How can a nanobody grip a surface that mixes greasy side chains with acids and amides? It has to cover the nonpolar patches without leaving polar groups short of partners. The target here is the glycerol uptake operon antiterminator regulatory protein from Bacillota. All structures and outcomes that follow are computed, not measured.

Target: MNQKIIEILDENPIIAGIKDDGGLEKVLHSSCNVVFVLYGNICSISNIVNKIKSAGKYAFVDIDLVEGTSNKEIVVDFMRKNTKADGIISSKASIVRAAREKGFYTVHRFFLIDSMSYRNLPKQYAVSKADIVEILPGCMPKVLGWVQEAIDVPVIASGLVCDKEDVVTALQAGAIAISSTNLDVWDNI

Starting nanobody: QVQLVESGGGLVQAGGSLRLSCAASGSGFRTAILGWYRQAPGKERELVAAIAGGRITKYADSVKGRFTISRDNAKNTVYLQMNSLKPEDTAVYYCNFFRPGIRGSRRDRYRYWGKGTPVTVSS

This is the structural model for those sequences.
């Protein structure tokens, strides 16, 4: 699959999470090379992705947050046919698997809110076989350690990343990258 | 294989300054998380400062405002500028080089330590 994404994250491990058009405008002028699109709808998503791609950046779309779509695998076909997205993010294992089968880079998102969600992670990952796992909240080094013992796949930390110290902490705990909507974190060059 | 060589330690009077250097050989310096740790006799090794990328830094509370971590990618060298030194800063200082993985696997993960450079701050 496309190892280029892993290499790009290795060079700049900050992923810009954008939640609106204001964030889109700002990310286009940032040093971030990978963008998580955390908003949009079926009418707008292609244009949002095109702007990111035209700036020479990689676009990953959180398909769960695209308004006007369903929770069905057919949404993956819509994304493949109608956008130039490089990757798909979803919390739903079957969607991630479908995206992988359609040639997307895949991020399987896990909300780690209790002990059951920790225990279910390896089983759900076995279904999706995602290229990357994203965990929320990402500011828990012990949890990052546990996840990496449970699966041998790159882990992205995400959530309410408030400052640069949170980023360093997550990276030192073994995350390959941090997804953040905080502009203060976006420029690290 | 990465090798790390620290220099710049020594004896200094309280209130003085030292600049530690750590030269790294091998690949991956530009994208590594680089750090300085220290260990005083009878104590556990503790983080002093770390840097990811060019501007993403973290400092121990005890050194904030006095110590500055920086890196020079052209020389594959990480620095620790230590100002306003106190006797409590007396320790062996270790350079740390960490990469979480290149090909997306724990097996590509690299963590290396230097041999350390002693710093003694006299009162």
């Amino acid at each position: 699959m496309n190892q280029k994404i892993i290499e790009i994250l290795d060079e700049n491990p900050i992923i810009a999470g954008i939640k609106d058009d204001g964030g889109l405008e700002k990310v286009l002028h940032s040093s971030c090379n990978v963008v998580f699109v955390l908003y949009g709808n079926i009418c707008s998503i292609s244009n949002i992705v095109n702007k990111i791609k035209s700036a020479g950046k990689y676009a990953f779309v959180d398909i769960d947050l695209v308004e006007g779509t369903s929770n069905k695998e057919i949404v993956v076909d819509f994304m493949r046919k109608n956008t130039k997205a490089d990757g798909i993010i979803s919390s739903k294992a079957s969607i991630v698997r479908a995206a992988r089968e359609k040639g997307f880079y895949t991020v399987h998102r896990f909300f780690l809110i209790d002990s059951m969600s920790y225990r279910n992670l390896p089983k759900q990952y076995a279904v999706s076989k995602a290229d990357i796992v994203e965990i929320l909240p990402g500011c828990m080094p012990k949890v990052l350690g546990w996840v990496q013992e449970a699966i041998d796949v790159p882990v992205i930390a995400s959530g309410l990343v408030c400052d640069k110290e949170d980023v360093v902490t997550a990276l030192q705990a073994g995350a390959i990258a941090i997804s953040s909507t905080n502009l203060d974190v976006w420029d690290n060059i | 294989q990465v090798q790390l060589v620290e220099s710049g330690g020594g004896l200094v009077q309280a209130g003085g300054s030292l600049r530690l250097s750590c030269a790294a050989s091998g690949s991956g310096f530009r994208t590594a998380i680089l750090g300085w740790y220290r260990q005083a006799p009878g104590k556990e090794r503790e983080l002093v400062a770390a840097i990811a990328g060019g501007r993403i830094t973290k400092y121990a509370d005890s050194v904030k405002g006095r110590f500055t971590i920086s890196r020079d990618n052209a020389k594959n060298t990480v620095y620790l500028q230590m100002n306003s030194l106190k006797p409590e800063d007396t320790a062996v200082y270790y350079c740390n080089f960490f990469r979480p993985g290149i090909r997306g696997s724990r097996r590509d993960r690299y963590r290396y330590w230097g041999k350390g450079t002693p710093v003694t701050v006299s009162s």

Numbering is sequential along each chain, not by an antibody scheme. Mutations are always in the binder, and each step modifies and is compared with the best design so far.

## Step 1

In CDR2, A52 grazes target L171; in CDR3, S105 hydrogen-bonds to target D152. What does A52V/S105T do?

Result: Predicted affinity increases greatly, and both mutations are kept. V52 packs against target V168 and L171, and T105 against D152 and V153. The added carbons probably fill nonpolar space, though their contributions cannot be separated.

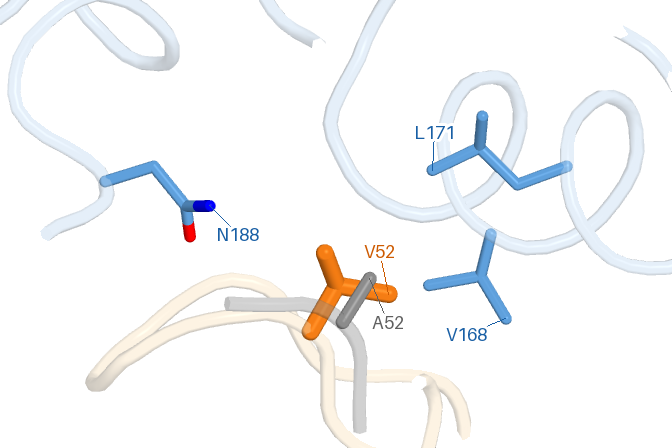
A52V beside target V168, L171 and N188, with the old side chain gray, the new orange and the target blue. Each close-up shows one of several predicted models, with close polar atoms joined by dashes; only those that persist from model to model count as bonds in the text.

## Step 2

R55 hydrogen-bonds to the target's D187 backbone, R99 forms a salt bridge with its D10, and R103 brushes its I6 and P154. How does R55Y/R99H/R103Y fare?

Result: Predicted affinity decreases sharply. Y55 hydrogen-bonds to the target's D187 and N188 backbone, Y103 rests on its M1 and Q3, and H99 makes only a hydrogen bond to D10. Losing positive charge near acids may be the cost.

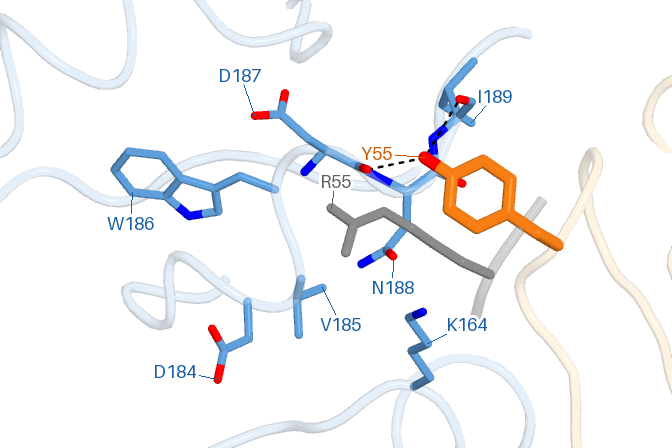
R55Y near target D187, N188 and I189.

## Step 3

R109 hydrogen-bonds to target Q148 and the G174 backbone, while R103 lies at the margin. What follows from R103Y/R109E?

Result: Predicted affinity holds about level, and neither mutation is kept. Y103 only skims the target, and E109 has no steady contact. Both arginines seem dispensable here, which points to the other mutations in step 2.

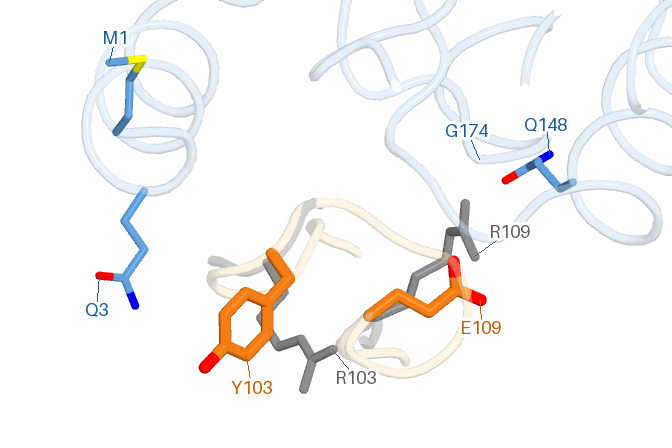
R103Y/R109E with target M1, Q3, Q148 and G174.

## Step 4

In CDR3, P100 packs on target I176, while R106 lies against target Q148 and E149, hydrogen-bonding to the former's backbone. What about P100R/R106Y?

Result: With predicted affinity essentially unchanged, the best design so far stands. R100 adds a hydrogen bond to the target's I176 backbone, but Y106 retains only packing on Q148, and R99 loses its salt bridge. Gains and losses may cancel.

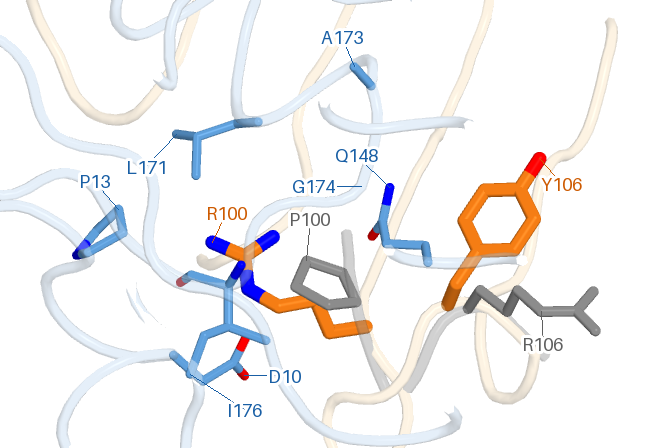
P100R/R106Y near target D10, Q148 and I176.

## Step 5

In CDR2, A50 and T57 lightly touch the target helix around V168; in CDR3, F98 packs on target Q172. What does A50R/T57V/F98W do?

Result: Predicted affinity decreases steeply, and no reliable pose emerges. The larger R50 or W98 could crowd the helix, but there are no contacts to confirm it.

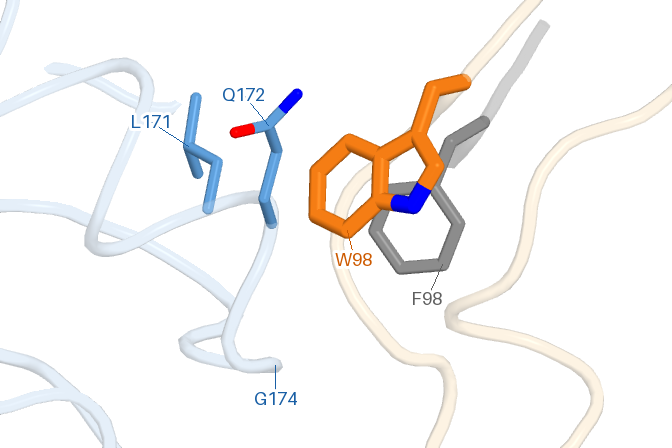
F98W by target L171, Q172 and G174.

## Step 6

I56 of CDR2 nestles among target K164, V167, V185 and N188, and R109 reaches target Q148 and G174. How does I56E/R109H fare?

Result: There is a large decrease in predicted affinity, with the binding geometry left uncertain. Since R109 was replaceable in step 3, the likelier culprit is a carboxylate forced against valines.

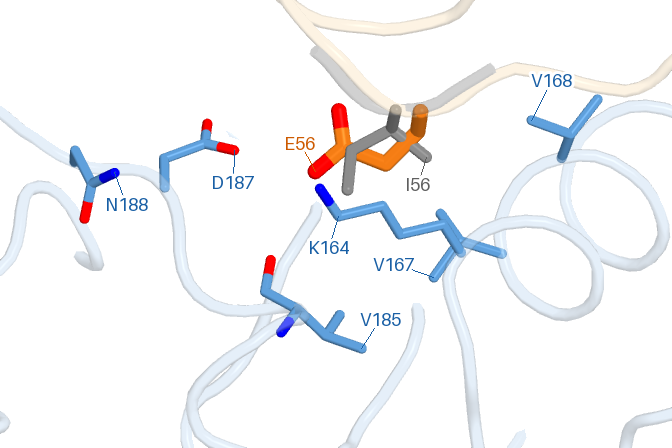
I56E among target K164, V167, V185 and N188.

## Step 7

A50 sits near target V168 and Q172, and R55 against target D187. What happens with A50W/R55H?

Result: Again predicted affinity decreases greatly, without a dependable pose. As in step 5, bulk at position 50 is suspect, though H55 may contribute.

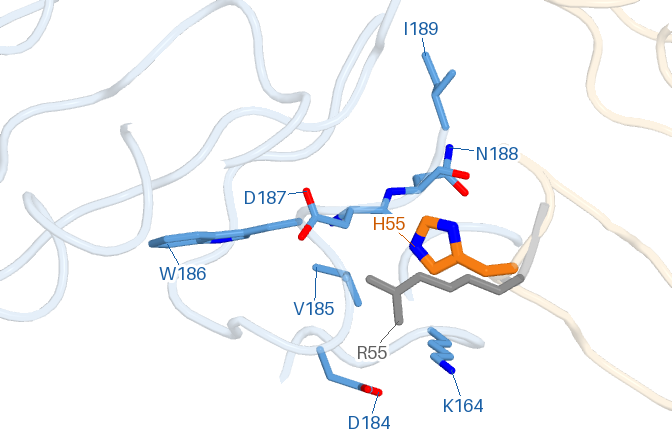
R55H, laid onto the earlier design's pose, near target D187 and N188.

## Step 8

R55 contacts target D187, F98 rests on target Q172, and I102 of CDR3 grazes target Q3 and I6. What does R55S/F98L/I102P bring?

Result: A large increase in predicted affinity makes this the best design so far. S55 hydrogen-bonds to target N188, while L98 and P102 make only faint contact. Elsewhere, R103 gains a salt bridge with target D152. Proline may stiffen CDR3 favorably, but the contacts do not explain so large a gain.

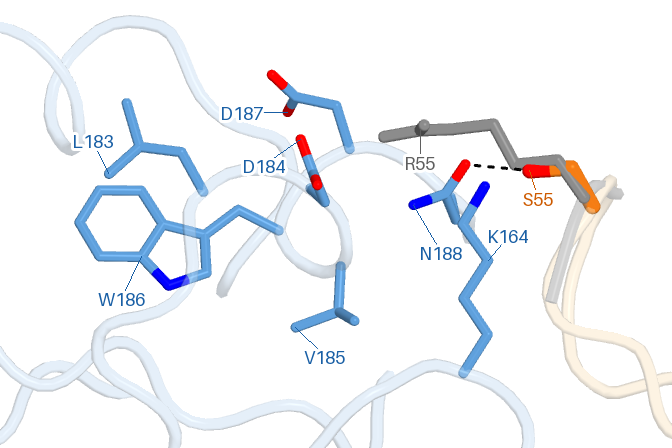
R55S beside target D187 and N188.

## Step 9

R30 of CDR1 brushes target E11, and T105 packs on target D152, V153 and P154. What is the effect of R30I/T105S?

Result: Predicted affinity decreases. I30 finds no steady partner, S105 only skims D152, and framework Y37 loses its hydrogen bond to target Q172. Together with step 1, this suggests threonine's methyl group is useful, though neither step isolates it.

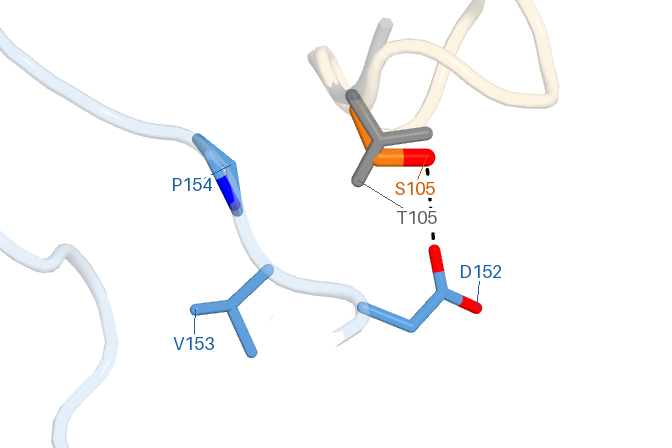
T105S against target D152, V153 and P154.

## Step 10

A50 lies near target V168 and Q172, and P102 lightly meets target Q3 and I6. How does A50R/P102V fare?

Result: No trustworthy pose is found, and predicted affinity decreases heavily. Every enlargement of A50 has gone this way, suggesting little room there, although each came with other mutations.

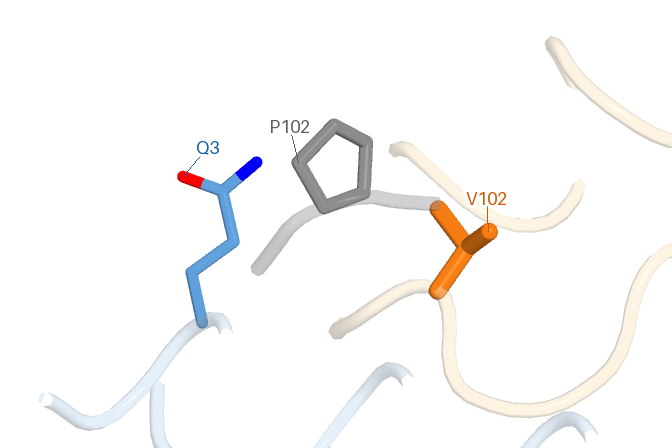
P102V, laid onto the earlier design's pose, near target Q3.

## Step 11

I33 of CDR1 packs on target L171, and T105 covers target D152 through P154. What comes of I33L/T105V?

Result: The pair decreases predicted affinity. L33 spreads over target V168, L171 and Q172. V105 keeps V153 and P154 but loses D152, as does binder R103. Threonine's hydroxyl may suit this partly acidic spot, unless L33 is responsible.

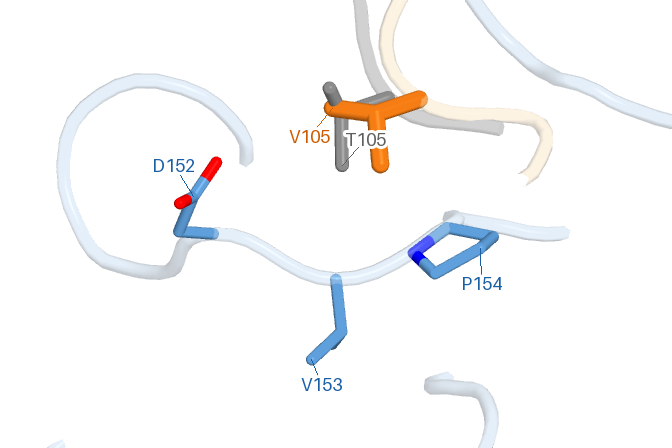
T105V with target D152, V153 and P154.

## Step 12

P102 grazes target Q3 and I6, and G104 grazes target I6, P154 and I176. What does P102V/G104S do?

Result: Predicted affinity decreases. V102 now lies by target Q148 and G174, and the S104 backbone hydrogen-bonds to Q148, while R99 and P100 lose target D10. Replacing proline and glycine probably reshapes the loop.

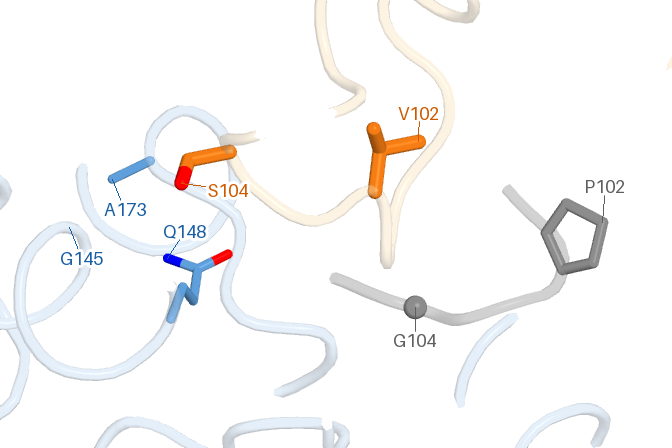
P102V/G104S, with the old binder laid onto the new pose, near target G145, Q148 and A173.

## Step 13

In CDR2, G53 lightly touches target N188 and I189, and S55 hydrogen-bonds to N188. How about G53P/S55R?

Result: Predicted affinity increases, and both mutations carry forward. P53 packs on target P13, R55 forms a salt bridge with target D187, and the backbones of P53, R55 and I56 hydrogen-bond to N188. Since serine served well in step 8, arginine's value may depend on a loop shaped by proline.

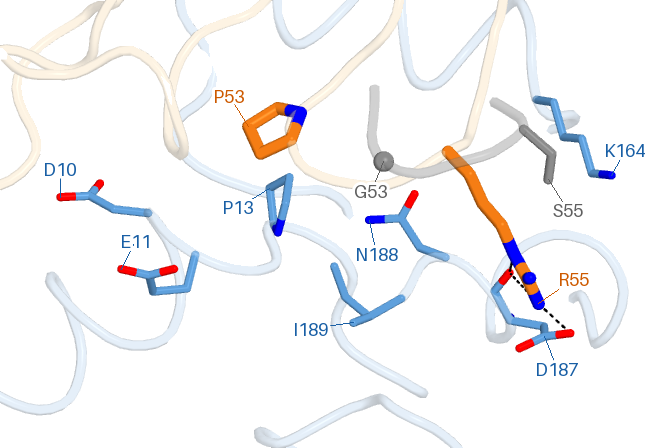
G53P/S55R near target P13, D187 and N188.

## Step 14

I56 packs among target I14, K164, V167, V185 and N188, while R107 of CDR3 skims the target around G174. What follows from I56E/R107V?

Result: Predicted affinity decreases sharply, and the pose shifts. V107 has no steady contact. E56 keeps K164 and V167 but sits near the like-charged target D187, and neighboring hydrogen bonds break. Echoing step 6, this pocket appears to disfavor an acid.

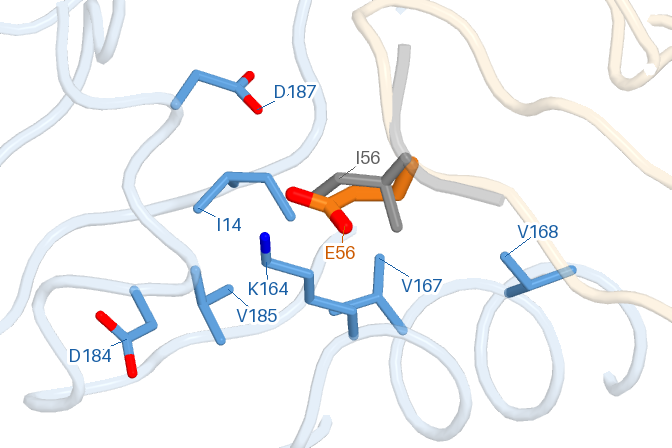
I56E near target I14, K164, V167, V185 and D187.

## Step 15

In CDR2, T57 brushes target K164 and V168, while K58 packs on target E165 and V168 and hydrogen-bonds to T169. What does T57D/K58Y do?

Result: The decrease in predicted affinity is large. D57 hydrogen-bonds to target N188, but P53 no longer does; Y58 keeps the packing without the T169 bond. Removing a positive charge and adding a negative one near target E165 is plausibly unfavorable.

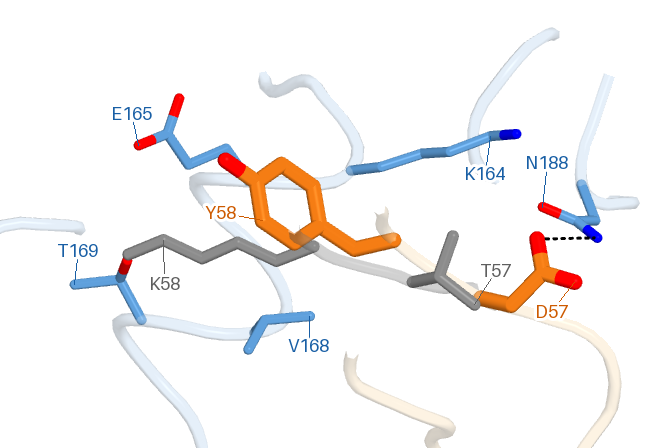
T57D/K58Y by target K164, E165, V168, T169 and N188.

## What the target wants

The best design overall comes from step 13. It carries A52V/G53P/F98L/I102P/S105T, with R55 restored, and has a confidently modelled interface and far higher predicted affinity than the start.

Final nanobody: QVQLVESGGGLVQAGGSLRLSCAASGSGFRTAILGWYRQAPGKERELVAAIVPGRITKYADSVKGRFTISRDNAKNTVYLQMNSLKPEDTAVYYCNFLRPGPRGTRRDRYRYWGKGTPVTVSS

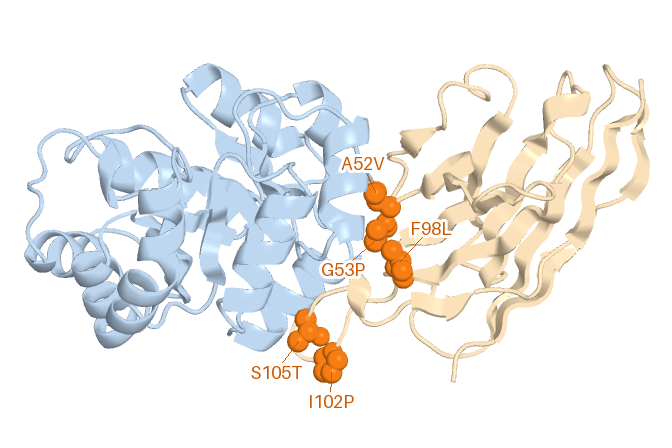
The final complex, with the target pale blue, the binder pale orange and side chains differing from the start as orange spheres.

With no mutation tested alone, these preferences are inferences. The predictions favor a nonpolar center: binder I33 and V52 on target L171, L98 on Q172, and I56 in the pocket lined by I14, V167 and V185. Beside it, binder P53 and R55 hold CDR2 against target N188 and D187.

Around the rim, they favor basic side chains facing acids: binder R30 at target E11, K58 and K64 at E165, and R106 at E149. In CDR3 they favor P102, G104 and T105, while positions 103 and 109 appear tolerant. They disfavor bulk at binder position 50, an acid at 56, and a more negative charge at 57 and 58.